The starting design is a 118-residue nanobody that sits against the glutathione-dependent formaldehyde-activating enzyme of Vibrio ruber. All structures and effects here come from computation, not experiment.

Target: MSHFQGSCLCHSVRYELVGELQKFFLCHCQRCRKETGSAHAANLFIKPTTFDWRSGADLVKTYHHPDSRYVKSFCQNCGSAVPSVIDHTMIVLPAGSLDSDLPLTPDANIFTDSQANWSKHSGSLPSFAQLPE

Starting design: QVKLEESGGGLVQAGGSLRLSCAASGSTLFIFTIGWFRQAPGKEREFVADIYWKDGSTYYADSVKGRFTIYRDNYKNTVYLQMNSLKPEDTAVYYCNAEVFADYEYYWGQGTQVTVSS

Predicted structure:
């Protein structure tokens, strides 16, 4: 049983979730790439005990993708992702929205057959602590 | 991929009982829930019950609570729906459904007919 707290970019939406982390995946499928505008989504799949919007519930907008269980919830003020309720038994939490300093490690990269060609070998890129000089 | 196969449907008198079975095969490691939906003629498919794969937690639609029991066999990839005190309004095709972590497609069985006569 873990305690998750987080917020959107503008901090108007804040949430609190108590639950059991089931999986932490980096998902490279096309749906996740389009939804994030990035190489992959980083999602925690959590069986909830309690979930509360601590502020800004009226700013949360939810997109339901047709003919699927896929949903995306986001702050309509700043556009950043916040937790989505898939059904009564699962919450999908975007890891980047966390304010809690939890010792989390992804379980796997999944759907890498659909990964973007430009994101392959990203582990071999030069690394800079800040902007490159 | 997950494949689901239902069995156990049939004709029963009101007040009677049936047990439905759903056997899961294929890539079952990432199954999150297995559950049941039903669809009566001319109506939309509606939720009946589901069970959390890992710990056995259950959830029921209000219309079946107290009459239906969902449970799993720990030694088989099989989920059962025990349906007691059946009513004519329970008549429908019952579909097994699986939810898989990070795979947002619907996984359905072929359906099994349950008919409750008055």

Numbering runs sequentially along each chain, without an antibody scheme. The binder's CDR1 rests F32 against target Q22, T89 and M90. CDR2 meets target K47 and, with framework F47, target H88. CDR3 lays F101 and A102 around target F45, touches target R69 through N97, E99, Y104 and Y106, and pairs E105 with target R31. Every edit is to the binder and is judged against the current lead, initially this design.

Trial 1. D103W in CDR3: keep or toss, going by predicted binding?

Result: Toss; predicted binding worsens. D103 has no steady target contact, yet with tryptophan there the binder cannot be placed confidently. Contacts do not explain this, though a bulky ring may disturb the loop's shape.

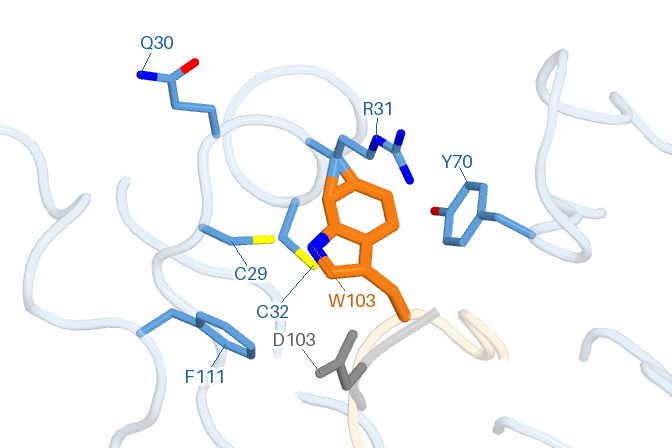
D103W near target R31, Y70 and F111, with the old side chain gray, the new one orange and target residues blue. Dashes in these pictures mark polar contacts in a single prediction; the description keeps to bonds found in a majority of the models.

Trial 2. Is the D55E variant, edited in CDR2, predicted to outperform the current lead at binding?

Result: No, they perform alike in the model. Both acids form a salt bridge with target K47. Glutamate avoids aspartate's close approach to the like-charged target E20, but to no clear benefit, so D55 stays.

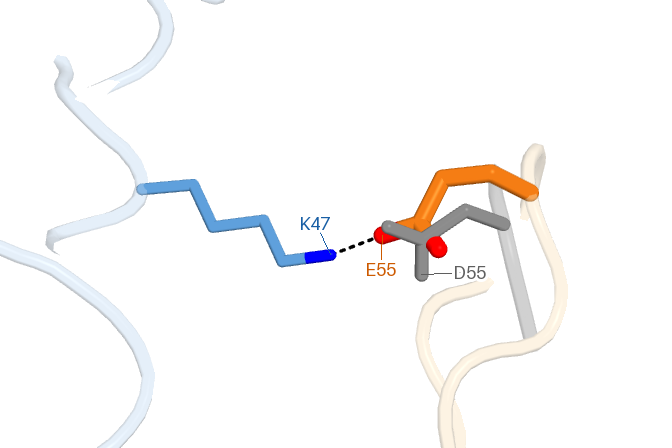
D55E beside target K47.

Trial 3. What would you expect Y104E, in CDR3, to do to binding strength, if anything?

Result: Weaken it, the prediction says. Y104 makes a backbone-to-backbone hydrogen bond with target R69 and lies against R69, Y70 and I86. Glutamate instead touches target C29 and hydrogen-bonds through its backbone to R31. Binder F101 gains target F25, but binder E105 loses its salt bridge. The ring may be what seats this part of the loop.

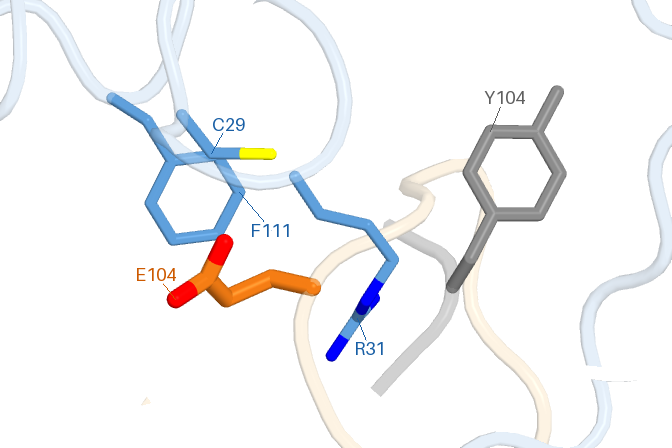
Y104E with target C29, R31 and F111, the old binder overlaid on the new pose.

Trial 4. Y104N, at the same position: keep or toss?

Result: Toss; computed binding worsens, and no reliable pose emerges. Asparagine is uncharged, so the shared problem is more likely the missing ring against target R69, Y70 and I86 than glutamate's charge alone.

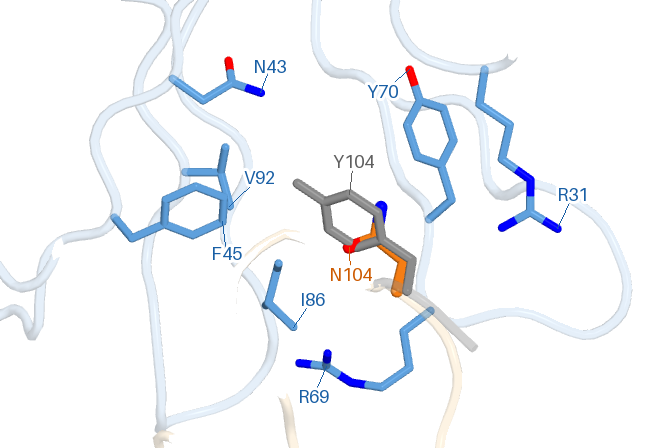
Y104N among target residues including R69, Y70 and I86.

Trial 5. Does F32N, in CDR1, beat the current lead at predicted binding?

Result: Yes, it outperforms in the model and becomes the current lead. Phenylalanine's packing on target Q22, T89 and M90 gives way to a hydrogen bond with the T89 backbone. Binder K54 gains a salt bridge with target E20 and binder E99 reaches target M90, while binder Y106 loses target D67. A small amide seems to suit this partly polar spot.

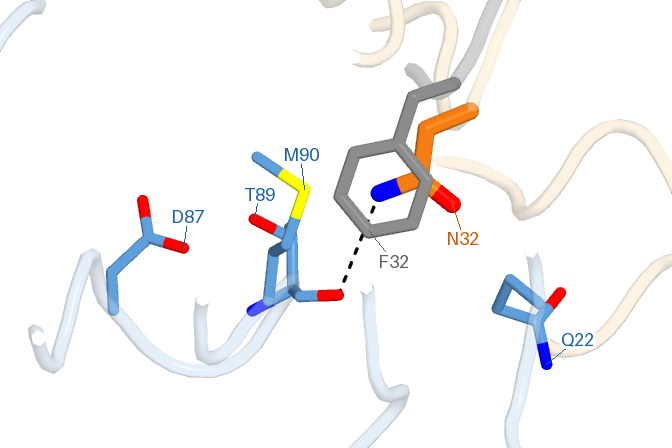
F32N with target Q22, D87, T89 and M90.

Trial 6. What would you expect from E99Q and A102L together, both in CDR3?

Result: Much weaker predicted binding, with no trustworthy pose. In the current lead, E99 forms a salt bridge with target R69, hydrogen-bonds to T89 and touches M90, while A102 nestles against target F25 and F45. Leucine might crowd those rings, but the two edits cannot be judged separately.

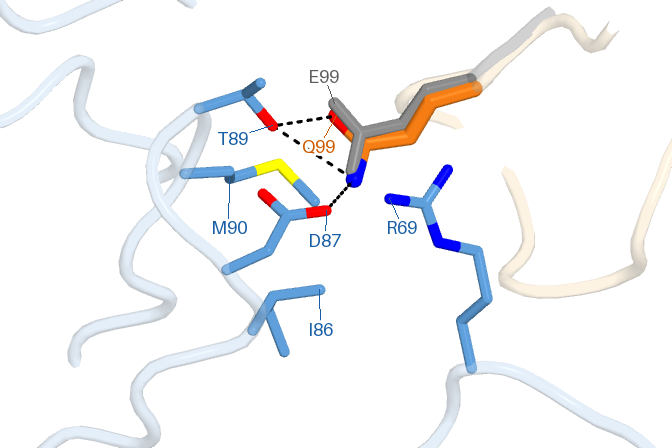
E99Q with target R69, D87, T89 and M90.

Trial 7. E99K on its own: keep or toss?

Result: Either; predicted binding is about the same, and E99 stays. Glutamate pairs with target R69 but sits close to the acidic D87. Lysine pairs with D87 instead and packs along R69, while binder K54 loses its bridge to target E20. Flanked by opposite charges, position 99 apparently finds a partner either way.

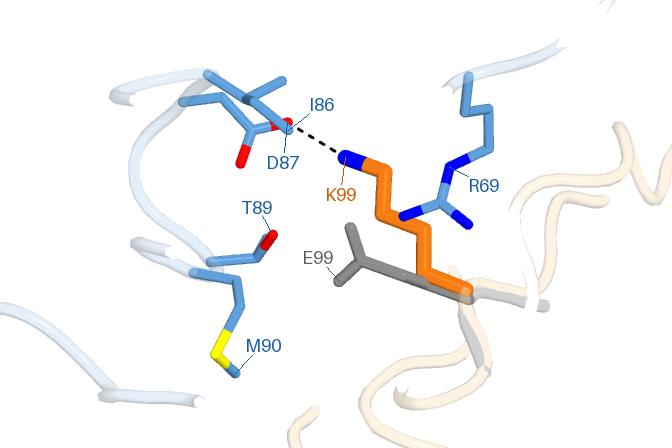
E99K with target R69, D87, T89 and M90.

Trial 8. Is the Y52H variant, edited in CDR2, expected to bind better than the current lead?

Result: Yes, it is predicted to, and it joins F32N in the current lead. Tyrosine lies against target K47 and T89 and hydrogen-bonds to the backbone of H88 and T89. Histidine keeps the K47 contact and bonds to target Q22, while binder N32 gains a hydrogen bond to T89. The smaller ring may let its neighbour settle better.

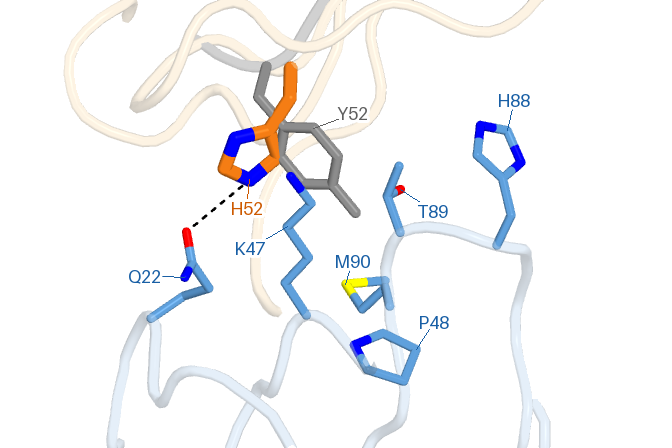
Y52H with target Q22, K47, H88 and T89.

Trial 9. How would you expect D50S in CDR2, combined with A102I in CDR3, to affect binding?

Result: Predicted binding falls sharply, and the binder's placement becomes uncertain. Serine may be too short to keep D50's hydrogen bond to target H88, and branched isoleucine may not fit where A102 meets target F25 and F45. Either edit, or both, could be responsible.

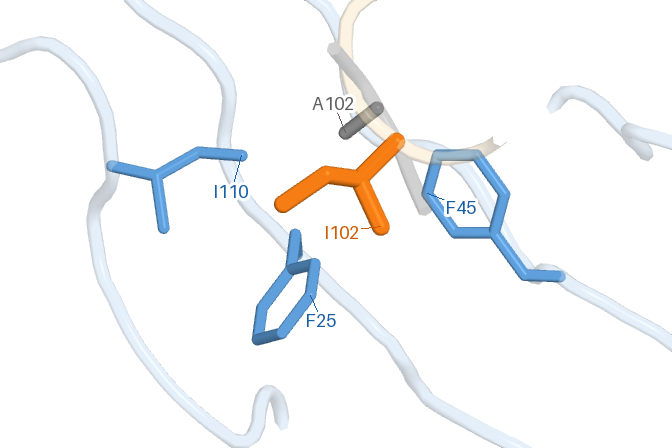
A102I with target F25, F45 and I110.

Trial 10. F101H in CDR3: keep or toss?

Result: Toss; modelled binding worsens. Phenylalanine touches target Q22, K23, F45 and M90, and histidine retains all but M90. A more polar ring is probably a poorer partner for the greasy surface of F45 and M90.

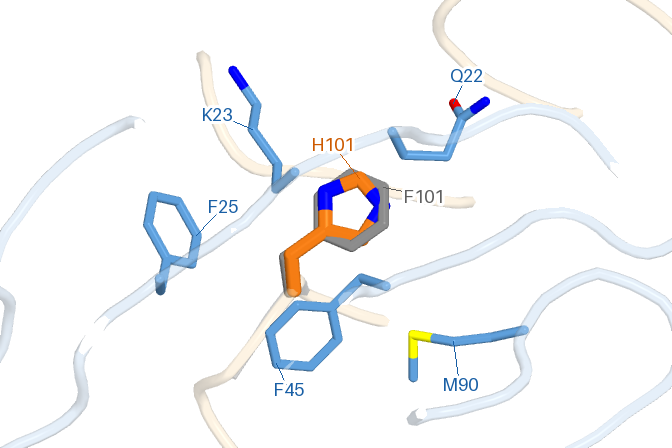
F101H with target Q22, K23, F25, F45 and M90.

Trial 11. Does N32D, in CDR1, outperform the current lead at predicted binding?

Result: No, it underperforms by a wide margin in the model. Asparagine hydrogen-bonds to target T89, whereas aspartate holds no steady contact. Binder T33, D50 and H52 also lose contacts with target T89, H88 and Q22 respectively, although binder F101 gains target F25. The two side chains are similar in size, so the likely cause is trading a hydrogen-bond donor for a negative charge.

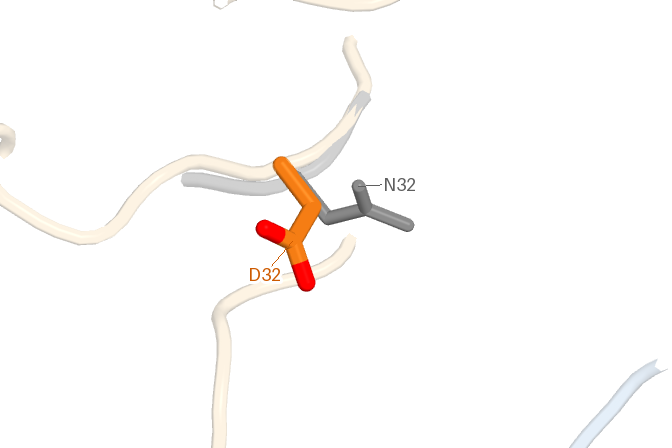
N32D with the old binder overlaid on the new pose and no target residue near enough to draw.

Trial 12. What would you expect L29F in CDR1, together with A102P in CDR3, to do to binding?

Result: Weaken it, by the computation. Position 29 only grazes target K23 with either side chain. Proline keeps alanine's contacts with target F25 and F45 and adds I110 and F111, while binder Y104 gains target V92. The added contacts do not explain the decline. Proline may strain the loop, but neither edit is tested alone.

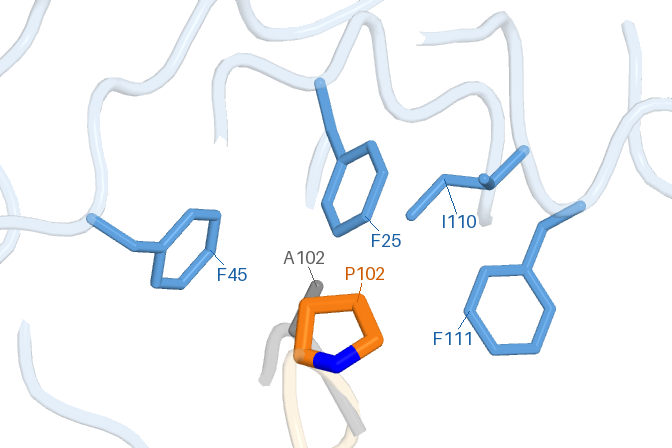
A102P with target F25, F45, I110 and F111.

Trial 13. V100A in CDR3: keep or toss?

Result: Toss; predicted binding worsens. Both residues hydrogen-bond through their backbone to target R69, so contacts offer no explanation. Valine's branched side chain may help hold the loop in shape.

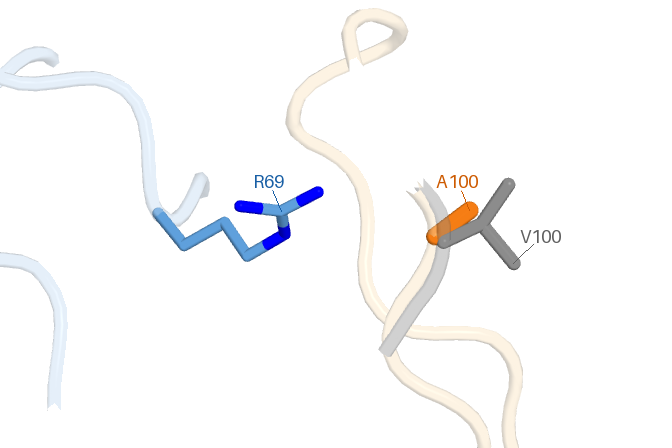
V100A beside target R69.

Trial 14. Is the H52E variant, edited in CDR2, predicted to outperform the current lead?

Result: No, it is predicted to bind less well. Glutamate forms a salt bridge with target K47 and packs on K47 and T89, and binder D55 no longer sits close to target E20. However, histidine's hydrogen bond to target Q22 is gone. Since D55 already pairs with K47, another acid may add too little to repay the cost of shedding its water.

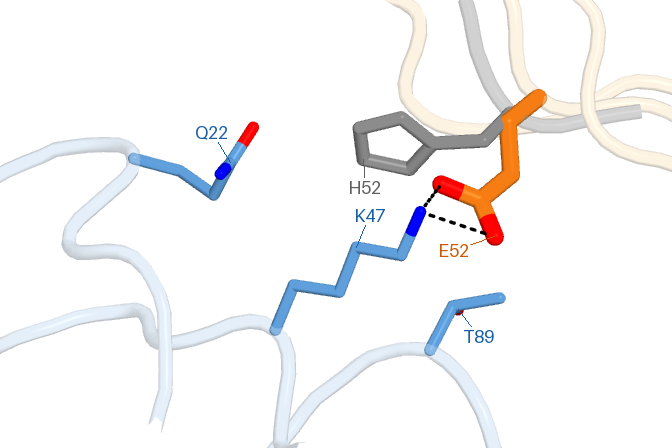
H52E with target Q22, K47 and T89.

Trial 15. What would you expect F101I and Y106W, both in CDR3, to do to binding strength?

Result: Strengthen it, the prediction says, and both are carried forward. Isoleucine keeps target K23, F45 and M90 and trades Q22 for F25, a more hydrophobic set of neighbours. Tryptophan preserves tyrosine's packing on target S68 and R69 and its hydrogen bond to the S68 backbone, but drops D67. Binder F30 gains target K23, and binder N32 gains target M90. The credit belongs to the pair.

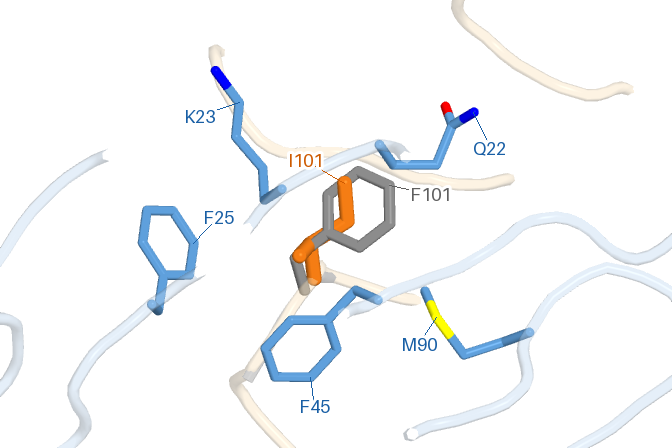
F101I with target Q22, K23, F25, F45 and M90.

The best design overall carries F32N, Y52H, F101I and Y106W. It is predicted to bind far better than the start, with a confidently modelled interface.

Final design: QVKLEESGGGLVQAGGSLRLSCAASGSTLFINTIGWFRQAPGKEREFVADIHWKDGSTYYADSVKGRFTIYRDNYKNTVYLQMNSLKPEDTAVYYCNAEVIADYEWYWGQGTQVTVSS

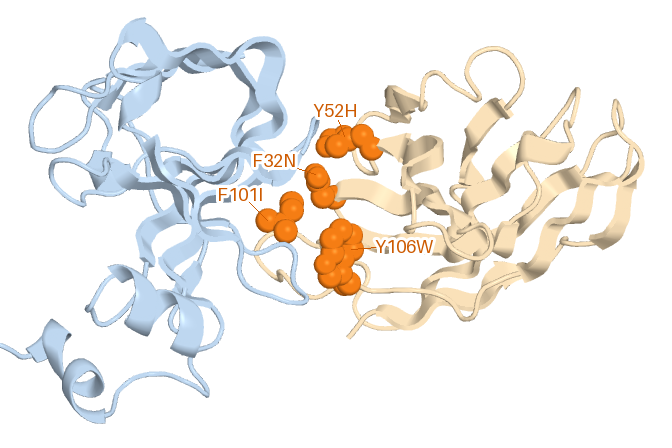
The whole final complex, with the target pale blue, the binder pale orange and side chains that differ from the start as orange spheres.

Against target F25, F45 and M90, the predictions favor a hydrophobic side chain at binder 101, next to alanine at 102. Along the target's S68 to Y70 loop, they favor tyrosine at binder 104, with valine at 100 and an aromatic ring retained at 106. Near target T89 and K47, they favor a neutral amide at binder 32 and histidine at 52. Binder D50 bonds to target H88 and binder E105 pairs with target R31, though neither is tested alone. There is more freedom at binder 55, which takes either acid, and 99, which takes glutamate or lysine.

The predictions argue against acids at binder 32, 52 and 104, asparagine at 104, histidine at 101, alanine at 100 and tryptophan at 103. Replacing A102 also calls for caution: every variant that does so fares worse, though each carries a second edit.